# Changing a minibinder against a bacterial 3'-kinase

The starting design is a helical minibinder of 94 residues that lays its second helix across a bacterial 3'-kinase.

Target sequence: MREPPTFPRQWEIASADLLDETFSSLIWKVARDDGSIAVVKDVKLFDDMQDELRGAHLLAWRRGNGLVRLLGQDGNRMLLEFAGERHLSENLDEQSDIVATDIAADIMQRLHASSEDAPPAALQPLAERFSSLFAKAGQDRLAEDSAPYVEAVTVAQRLLDAPCGALPLHGDLHHDNILFGPRGWLAIDPKGVLGDPGFDAANLFYNPLDRDDLCLAPERIAGMAETFSRTMKQDPRRLLDYAFAYGCLSAAWHREDGNIRDENRELAVAAAIRQVRRGF

Starting design: DDDDPDAVLYRHMREKAASERPGEASPGVLAFQDLTTRRSHSRRRARYRRRRGEEDETDEELRERFFRLLRERLPAEDLEEGEEAIRRRRRRRE

The two are predicted to dock like this:
Amino acid sequence: MREPPTFPRQWEIASADLLDETFSSLIWKVARDDGSIAVVKDVKLFDDMQDELRGAHLLAWRRGNGLVRLLGQDGNRMLLEFAGERHLSENLDEQSDIVATDIAADIMQRLHASSEDAPPAALQPLAERFSSLFAKAGQDRLAEDSAPYVEAVTVAQRLLDAPCGALPLHGDLHHDNILFGPRGWLAIDPKGVLGDPGFDAANLFYNPLDRDDLCLAPERIAGMAETFSRTMKQDPRRLLDYAFAYGCLSAAWHREDGNIRDENRELAVAAAIRQVRRGF
Amino acid sequence: DDDDPDAVLYRHMREKAASERPGEASPGVLAFQDLTTRRSHSRRRARYRRRRGEEDETDEELRERFFRLLRERLPAEDLEEGEEAIRRRRRRRE
Repeated sequence: MREPPTFPRQWEIASADLLDETFSSLIWKVARDDGSIAVVKDVKLFDDMQDELRGAHLLAWRRGNGLVRLLGQDGNRMLLEFAGERHLSENLDEQSDIVATDIAADIMQRLHASSEDAPPAALQPLAERFSSLFAKAGQDRLAEDSAPYVEAVTVAQRLLDAPCGALPLHGDLHHDNILFGPRGWLAIDPKGVLGDPGFDAANLFYNPLDRDDLCLAPERIAGMAETFSRTMKQDPRRLLDYAFAYGCLSAAWHREDGNIRDENRELAVAAAIRQVRRGF
Repeated sequence: DDDDPDAVLYRHMREKAASERPGEASPGVLAFQDLTTRRSHSRRRARYRRRRGEEDETDEELRERFFRLLRERLPAEDLEEGEEAIRRRRRRRE
């Protein structure tokens, strides 16, 4: 059992319970002296610090619009608004998955809303998040099973050369990062990317995890593309292209890590996405 | 531990990344950023692999793999800068 660290006095924390431990962080549910509930995210020193620091900039900039509020920061510890405990990924069937897609679309609309404040300077350009895919394809052009990676590089390059704008993005949006609580549905754990908002929809096609019945279904893929296209005012073919390129990037990471089952799963969903794209 | 060569290398690369302008990241910083994003991605998937009953790496094994990959992918210049930072820290303690 982990004991909570000593938190800053100005945060006025009366008690803390460990809510979760991830590889990158300890997550504490805290009660403050005024009776309010908050979350402390305690980022482990050697893990994900760059993404977490960029994410904190986005949280501060969005001031709770679509995202939890950043209430305080002390080094690698963040005091965050309590978003709730019900994840968007929970208990989905075919019908409620359609509703979940509408919820995710609304979240992206709020995350991508214009602001009078200048966007954070430290966000990662989207092209840099694709660097591993570009490197992989350059190394593997002659390999027999490299065809999806070569195609994904072509697709990603086309998208990056002609973006539909550049906005602050969540960078890692998925059903496990959208929670229901006192302020309704809110996103958590942004990574702070700058680029075409179509990218923020990409990972949603691969989620929830362990739901290949949903993620491989052509009607689900098409319905998501139509919903996100309507909300973001982008060509559904572009959104499916981002989803394809992202899936191949993810697969390349899994291949290099030796996670063959995860690689194959990403490539299967990516192939289904390409097939649906052909019908648009 | 501040004396850990891995910790010194990590801090060096983090500071280098912070000093470079977005969109103008050096090859070493790009490799560093890719490995950190990839590690976060892989860790979320590890939770699901465990739910499927699959074996997975310990935290220490994952840490060791991260630094092995980092050293493999960093340009020689960045590796030398990291080694000099390690040597400089050791000299100050003596």

All structures and binding effects described here, however believable, come from computation and have not been measured.

At the centre of helix 2, the binder's Asp34, Thr37, Arg38 and His41 gather around the target's Trp253. Further along, the binder's Arg44, Arg45, Arg49 and Arg52 form salt bridges with an acidic surface that includes the target's Asp176, Asp210, Asp262 and Glu266. Helix 1 rests against the target's Phe46, while helix 3 reaches the target's Phe23, Glu256 and Asp257. Each mutant is made from the best design so far and compared with it.

## Alanine 7 to tryptophan and phenylalanine 32 to glutamate

Against the target, this double mutant is predicted to perform far worse than the starting design. The binder's Ala7 originally sits against the target's Phe46, and its Phe32 only grazes the target's Gln50. The mutant cannot be placed reliably on the kinase. Tryptophan may crowd the interface, or glutamate may disturb the binder's own packing, but the two effects cannot be separated. Both changes are dropped.

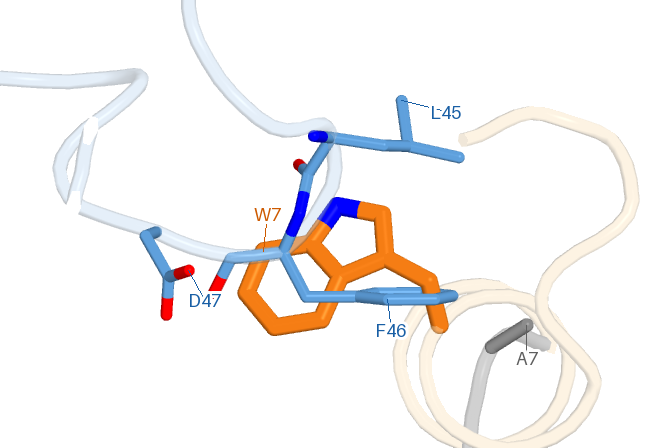
Alanine 7 to tryptophan, overlaid on the earlier pose, with the old side chain gray, the new one orange and the target's Leu45, Phe46 and Asp47 blue. The close-ups each come from a single predicted structure, whose polar contacts are dashed; the text counts only contacts that most of the models share.

## Arginine 14 to lysine

The Lys14 mutant shows essentially unchanged predicted binding. In helix 1, arginine only brushes the target's Leu45, Met49 and Gln50, and lysine likewise brushes Leu45 and Gln50. Exchanging one positive side chain for another probably matters little at such a loose contact. Arg14 stays.

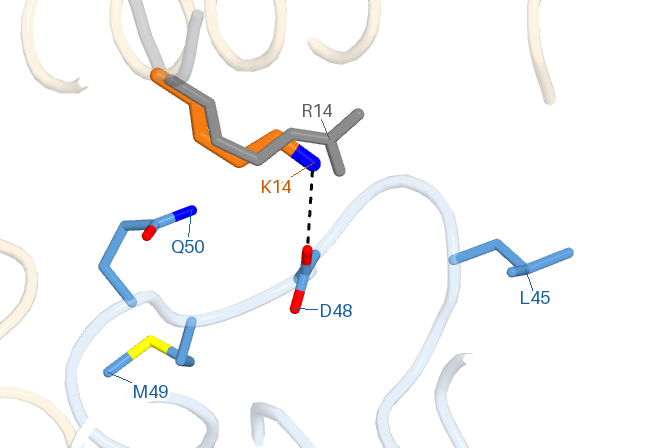
Arginine 14 to lysine, beside the target's Leu45, Asp48, Met49 and Gln50.

## Leucine 62 to phenylalanine

With phenylalanine at position 62, the binder roughly keeps its predicted affinity. Leucine in helix 3 packs against the target's Phe23, whereas the new ring hardly reaches it. Bringing aromatic rings near each other does not guarantee that they stack. The starting design remains the best so far.

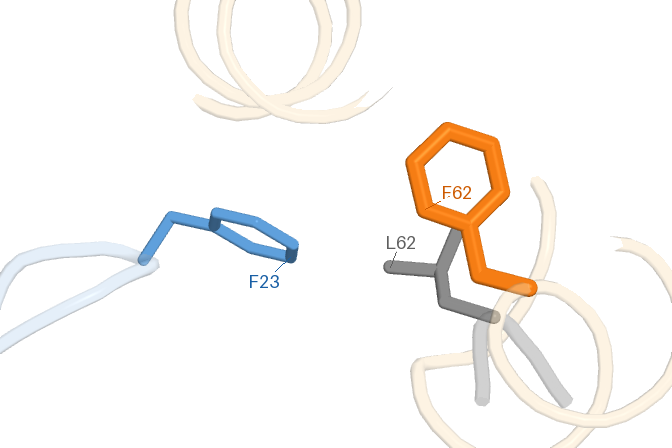
Leucine 62 to phenylalanine, beside the target's Phe23.

## Glutamine 33 to arginine and glutamate 54 to proline

This pair is predicted to perform far worse than the best design so far. Gln33 in helix 2 makes only glancing contacts. Arginine there forms a salt bridge with the target's Glu128, but also approaches the like charge of the target's Arg54. In the binder's loop, Pro54 gives up the glutamate's salt bridge with the target's Arg261 and restricts the backbone. Either change could account for the loss, and neither is kept.

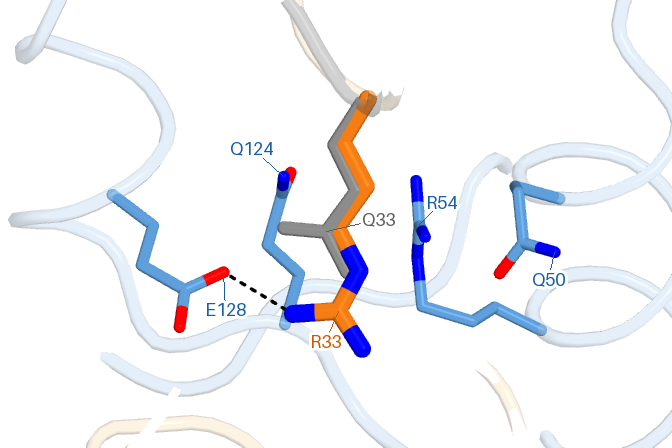
Glutamine 33 to arginine, among the target's Gln50, Arg54, Gln124 and Glu128.

## Histidine 41 to asparagine

The Asn41 mutant shows about the same computed binding. Histidine in helix 2 hydrogen-bonds to the target's Ser250 and His254 and lies against Trp253, while the shorter asparagine only skims this site. New hydrogen bonds elsewhere, including one from the binder's Thr37 to the target's Arg129, may compensate. His41 stays.

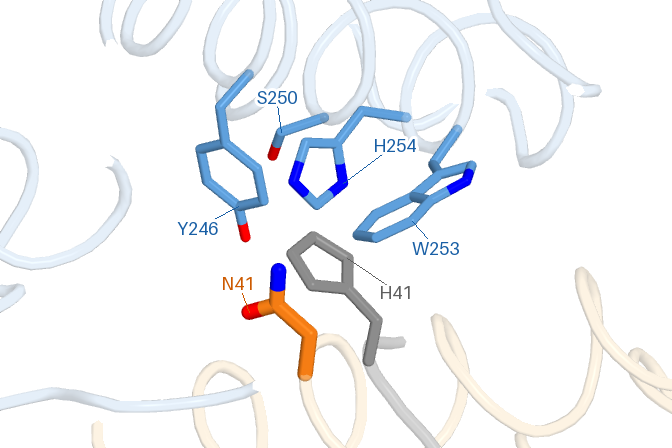
Histidine 41 to asparagine, with the target's Tyr246, Ser250, Trp253 and His254.

## Proline 22 to isoleucine and arginine 38 to serine

With Ile22 and Ser38, the binder is expected to keep about the same affinity. Isoleucine in the loop covers the target's Ala122 and Pro125, as proline does. Serine in helix 2 still touches the target's Trp253 but loses the arginine's salt bridges with Glu256 and Asp257. Those bridges may be dispensable, although the accompanying change could mask a cost. Neither change is carried forward.

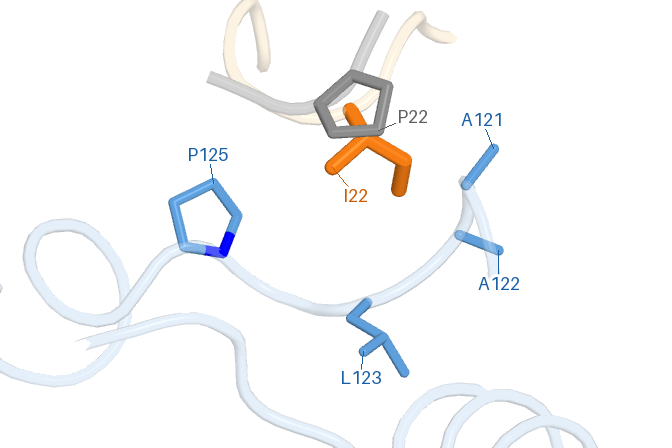
Proline 22 to isoleucine, beside the target's Ala121, Ala122, Leu123 and Pro125.

## Arginine 73 to glutamine

Against the target, the Gln73 mutant is predicted to perform better than the best design so far. This helix 3 position loses its salt bridge with the target's Glu256 and makes no lasting contact in return, while the binder's Arg38 gains packing against the target's Asp257. The contacts do not clearly explain the gain, though removing a positive charge may ease repulsion among the binder's arginines at this patch. Gln73 is carried forward.

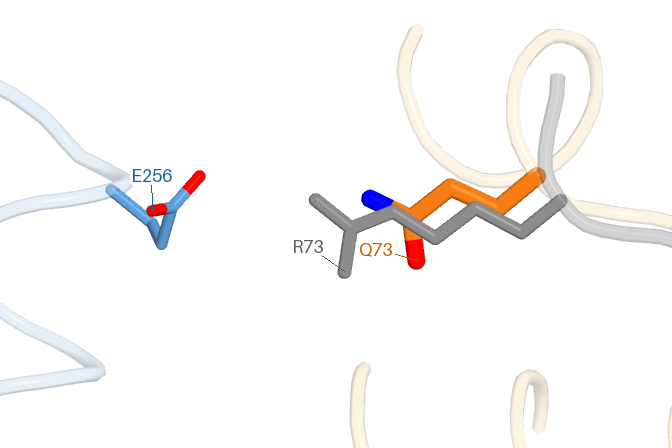
Arginine 73 to glutamine, near the target's Glu256.

## Arginine 38 to tryptophan

The Trp38 mutant shows much poorer predicted binding. Like arginine, tryptophan packs against the target's Trp253, Glu256 and Asp257. It hydrogen-bonds to Asp257 and the backbone of Trp253, replacing a salt bridge with Asp257 and a bond to the backbone of Glu256. Since the serine-containing mutant tolerates losing the charge, the likelier problem is a bulky, rigid ring among acidic side chains. The change is dropped.

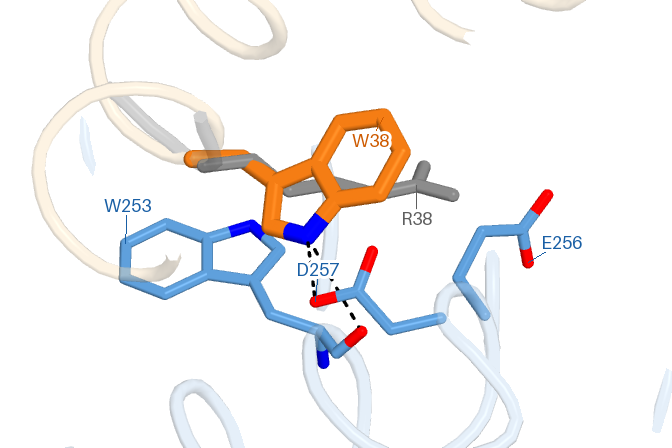
Arginine 38 to tryptophan, with the target's Trp253, Glu256 and Asp257.

## Arginine 38 to glutamine and arginine 65 to leucine

With Gln38 and Leu65, the binder loses a great deal of predicted affinity. Both original arginines, from helices 2 and 3, form salt bridges with the target's Asp257, and the mutant has no dependable bound arrangement. Removing both partners of that aspartate may be too costly, but this mutant alone cannot assign blame. The pair is discarded.

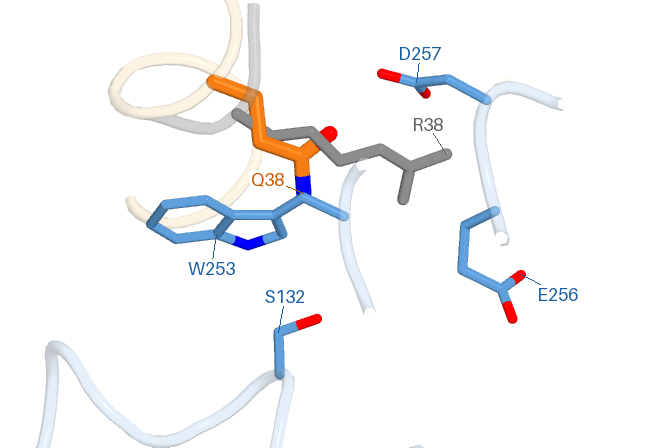
Arginine 38 to glutamine, overlaid on the earlier pose, with the target's Ser132, Trp253, Glu256 and Asp257.

## Alanine 7 to isoleucine

The Ile7 mutant is predicted to perform on par with the best design so far. Isoleucine rests on the target's Phe46 as alanine does, and the binder's Arg63 now joins it there. The extra hydrophobic surface brings no evident benefit, so Ala7 stays.

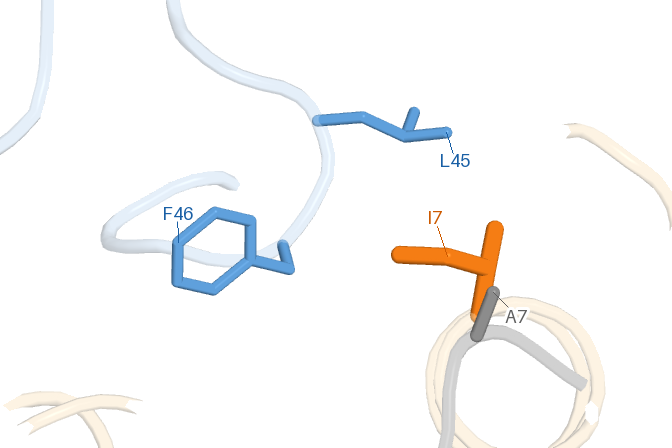
Alanine 7 to isoleucine, beside the target's Leu45 and Phe46.

## Histidine 41 to asparagine, with Gln73 in place

This time the Asn41 mutant shows poorer predicted binding. It again loses the hydrogen bonds to the target's Ser250 and His254, along with packing against Trp253 and His254. The extra bond from the binder's Thr37 does not appear here, which may be part of the difference. A change tolerated in one sequence can be costly in a close relative. His41 is retained.

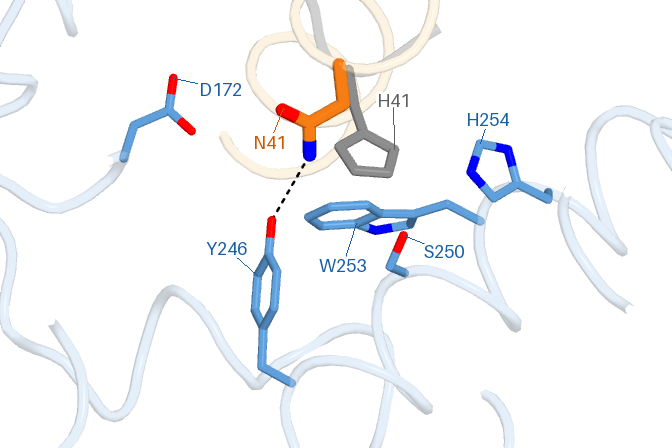
Histidine 41 to asparagine, among the target's Asp172, Tyr246, Ser250, Trp253 and His254.

## Alanine 46 to valine

With valine at position 46, the binder suffers a large loss of predicted affinity. Ala46 has no persistent contact with the target, and the mutant's placement is uncertain, so contacts offer no explanation. Valine branches close to the backbone and suits helices less well than alanine, so it may disturb helix 2 or its packing within the binder. Ala46 stays.

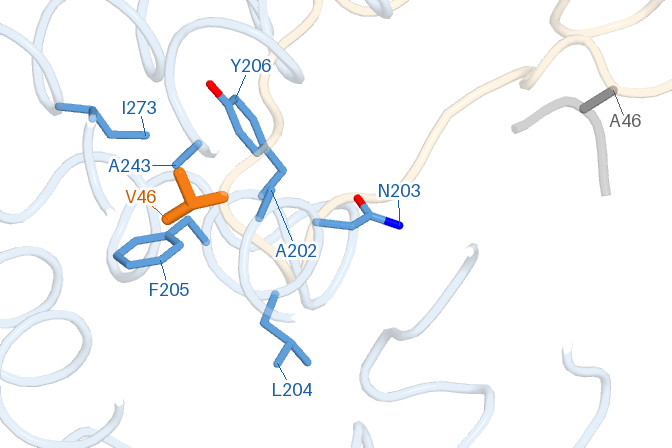
Alanine 46 to valine, overlaid on the earlier pose, with target residues including Asn203, Phe205 and Tyr206.

## Leucine 30 to isoleucine and arginine 45 to tyrosine

Against the target, this double mutant in helix 2 is predicted to outperform the best design so far. Leu30 packs against the target's Glu128, which isoleucine only grazes. Arg45 forms a salt bridge with the target's Glu266 but lies near the target's positive Arg265. Tyrosine preserves packing against the target's Leu209 and His254, extends it to Asp262 and Glu266, and hydrogen-bonds to Glu266. A neutral ring with a hydroxyl plausibly suits this patch of mixed charge, although neither change is tested alone. Both are carried forward.

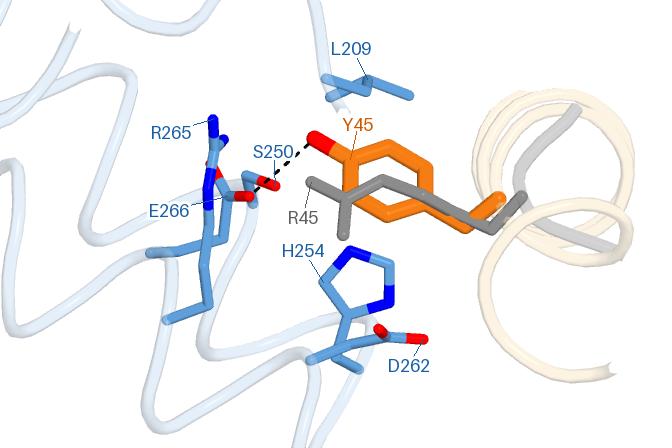
Arginine 45 to tyrosine, with the target's Leu209, His254, Asp262, Arg265 and Glu266.

## Arginine 38 to glutamine

The Gln38 mutant shows better predicted binding. Glutamine keeps the arginine's packing against the target's Trp253, Glu256 and Asp257, and in place of the salt bridge it hydrogen-bonds to Lys136, Glu256 and Asp257. An amide both donates and accepts hydrogen bonds, which probably suits a site with acidic and basic neighbours. The binder's Leu69 and Gln73 also gain contact with the target's Glu256.

This result casts suspicion on Leu65 in the earlier double mutant, although the surrounding sequence has since changed too. Gln38 is kept.

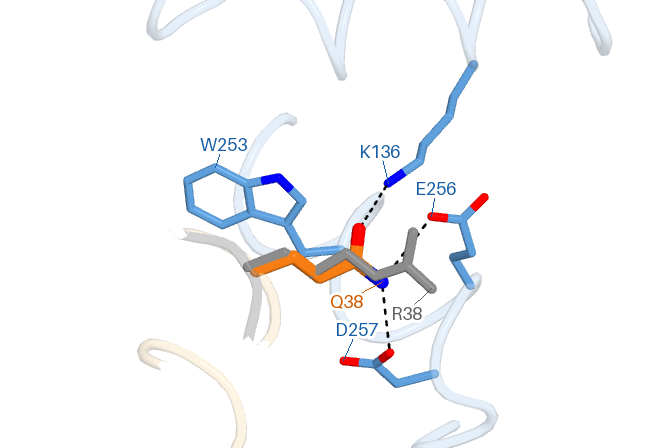
Arginine 38 to glutamine, with the target's Lys136, Trp253, Glu256 and Asp257.

## The final design and what the target wants

The best design overall carries Ile30, Gln38, Tyr45 and Gln73. It is predicted to bind far better than the starting design, and its interface is modelled with confidence.

Final design: DDDDPDAVLYRHMREKAASERPGEASPGVIAFQDLTTQRSHSRRYARYRRRRGEEDETDEELRERFFRLLREQLPAEDLEEGEEAIRRRRRRRE

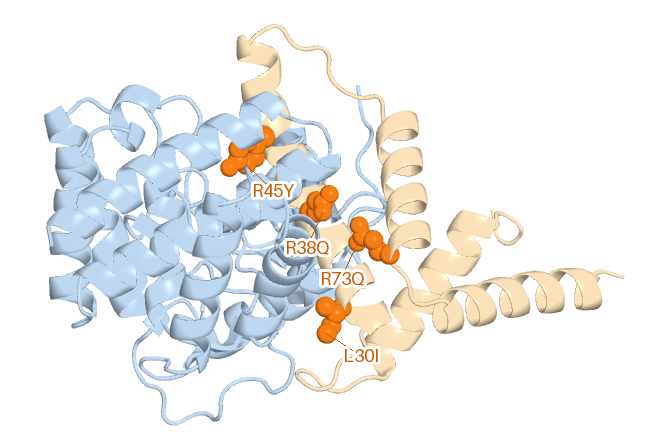
The final complex, with the target pale blue, the binder pale orange and the side chains that differ from the start as orange spheres.

The predictions favor an interface carried by helix 2. Around the target's Trp253, that means polar side chains that both pack and hydrogen-bond: the binder's Asp34, Thr37, Gln38 and His41. Tyrosine at binder position 45, tested together with Ile30, fits against the target's Leu209, His254 and Glu266.

Positive charge appears useful in particular places. The binder's Arg44, Arg47, Arg49, Arg51, Arg52 and Arg65 pair with target aspartates, and its Glu54 pairs with the target's Arg261, though none is tested alone. At positions 38, 45 and 73, the favored design replaces arginine with neutral hydrogen-bonding residues, so a salt bridge is not automatically the best contact available.

The predictions give little reason to enlarge the binder's hydrophobic residues at positions 7 and 62. They argue against tryptophan at 38, asparagine at 41 once Gln73 is present, and valine at 46. They also disfavor the pairs Trp7 with Glu32, Arg33 with Pro54, and Gln38 with Leu65.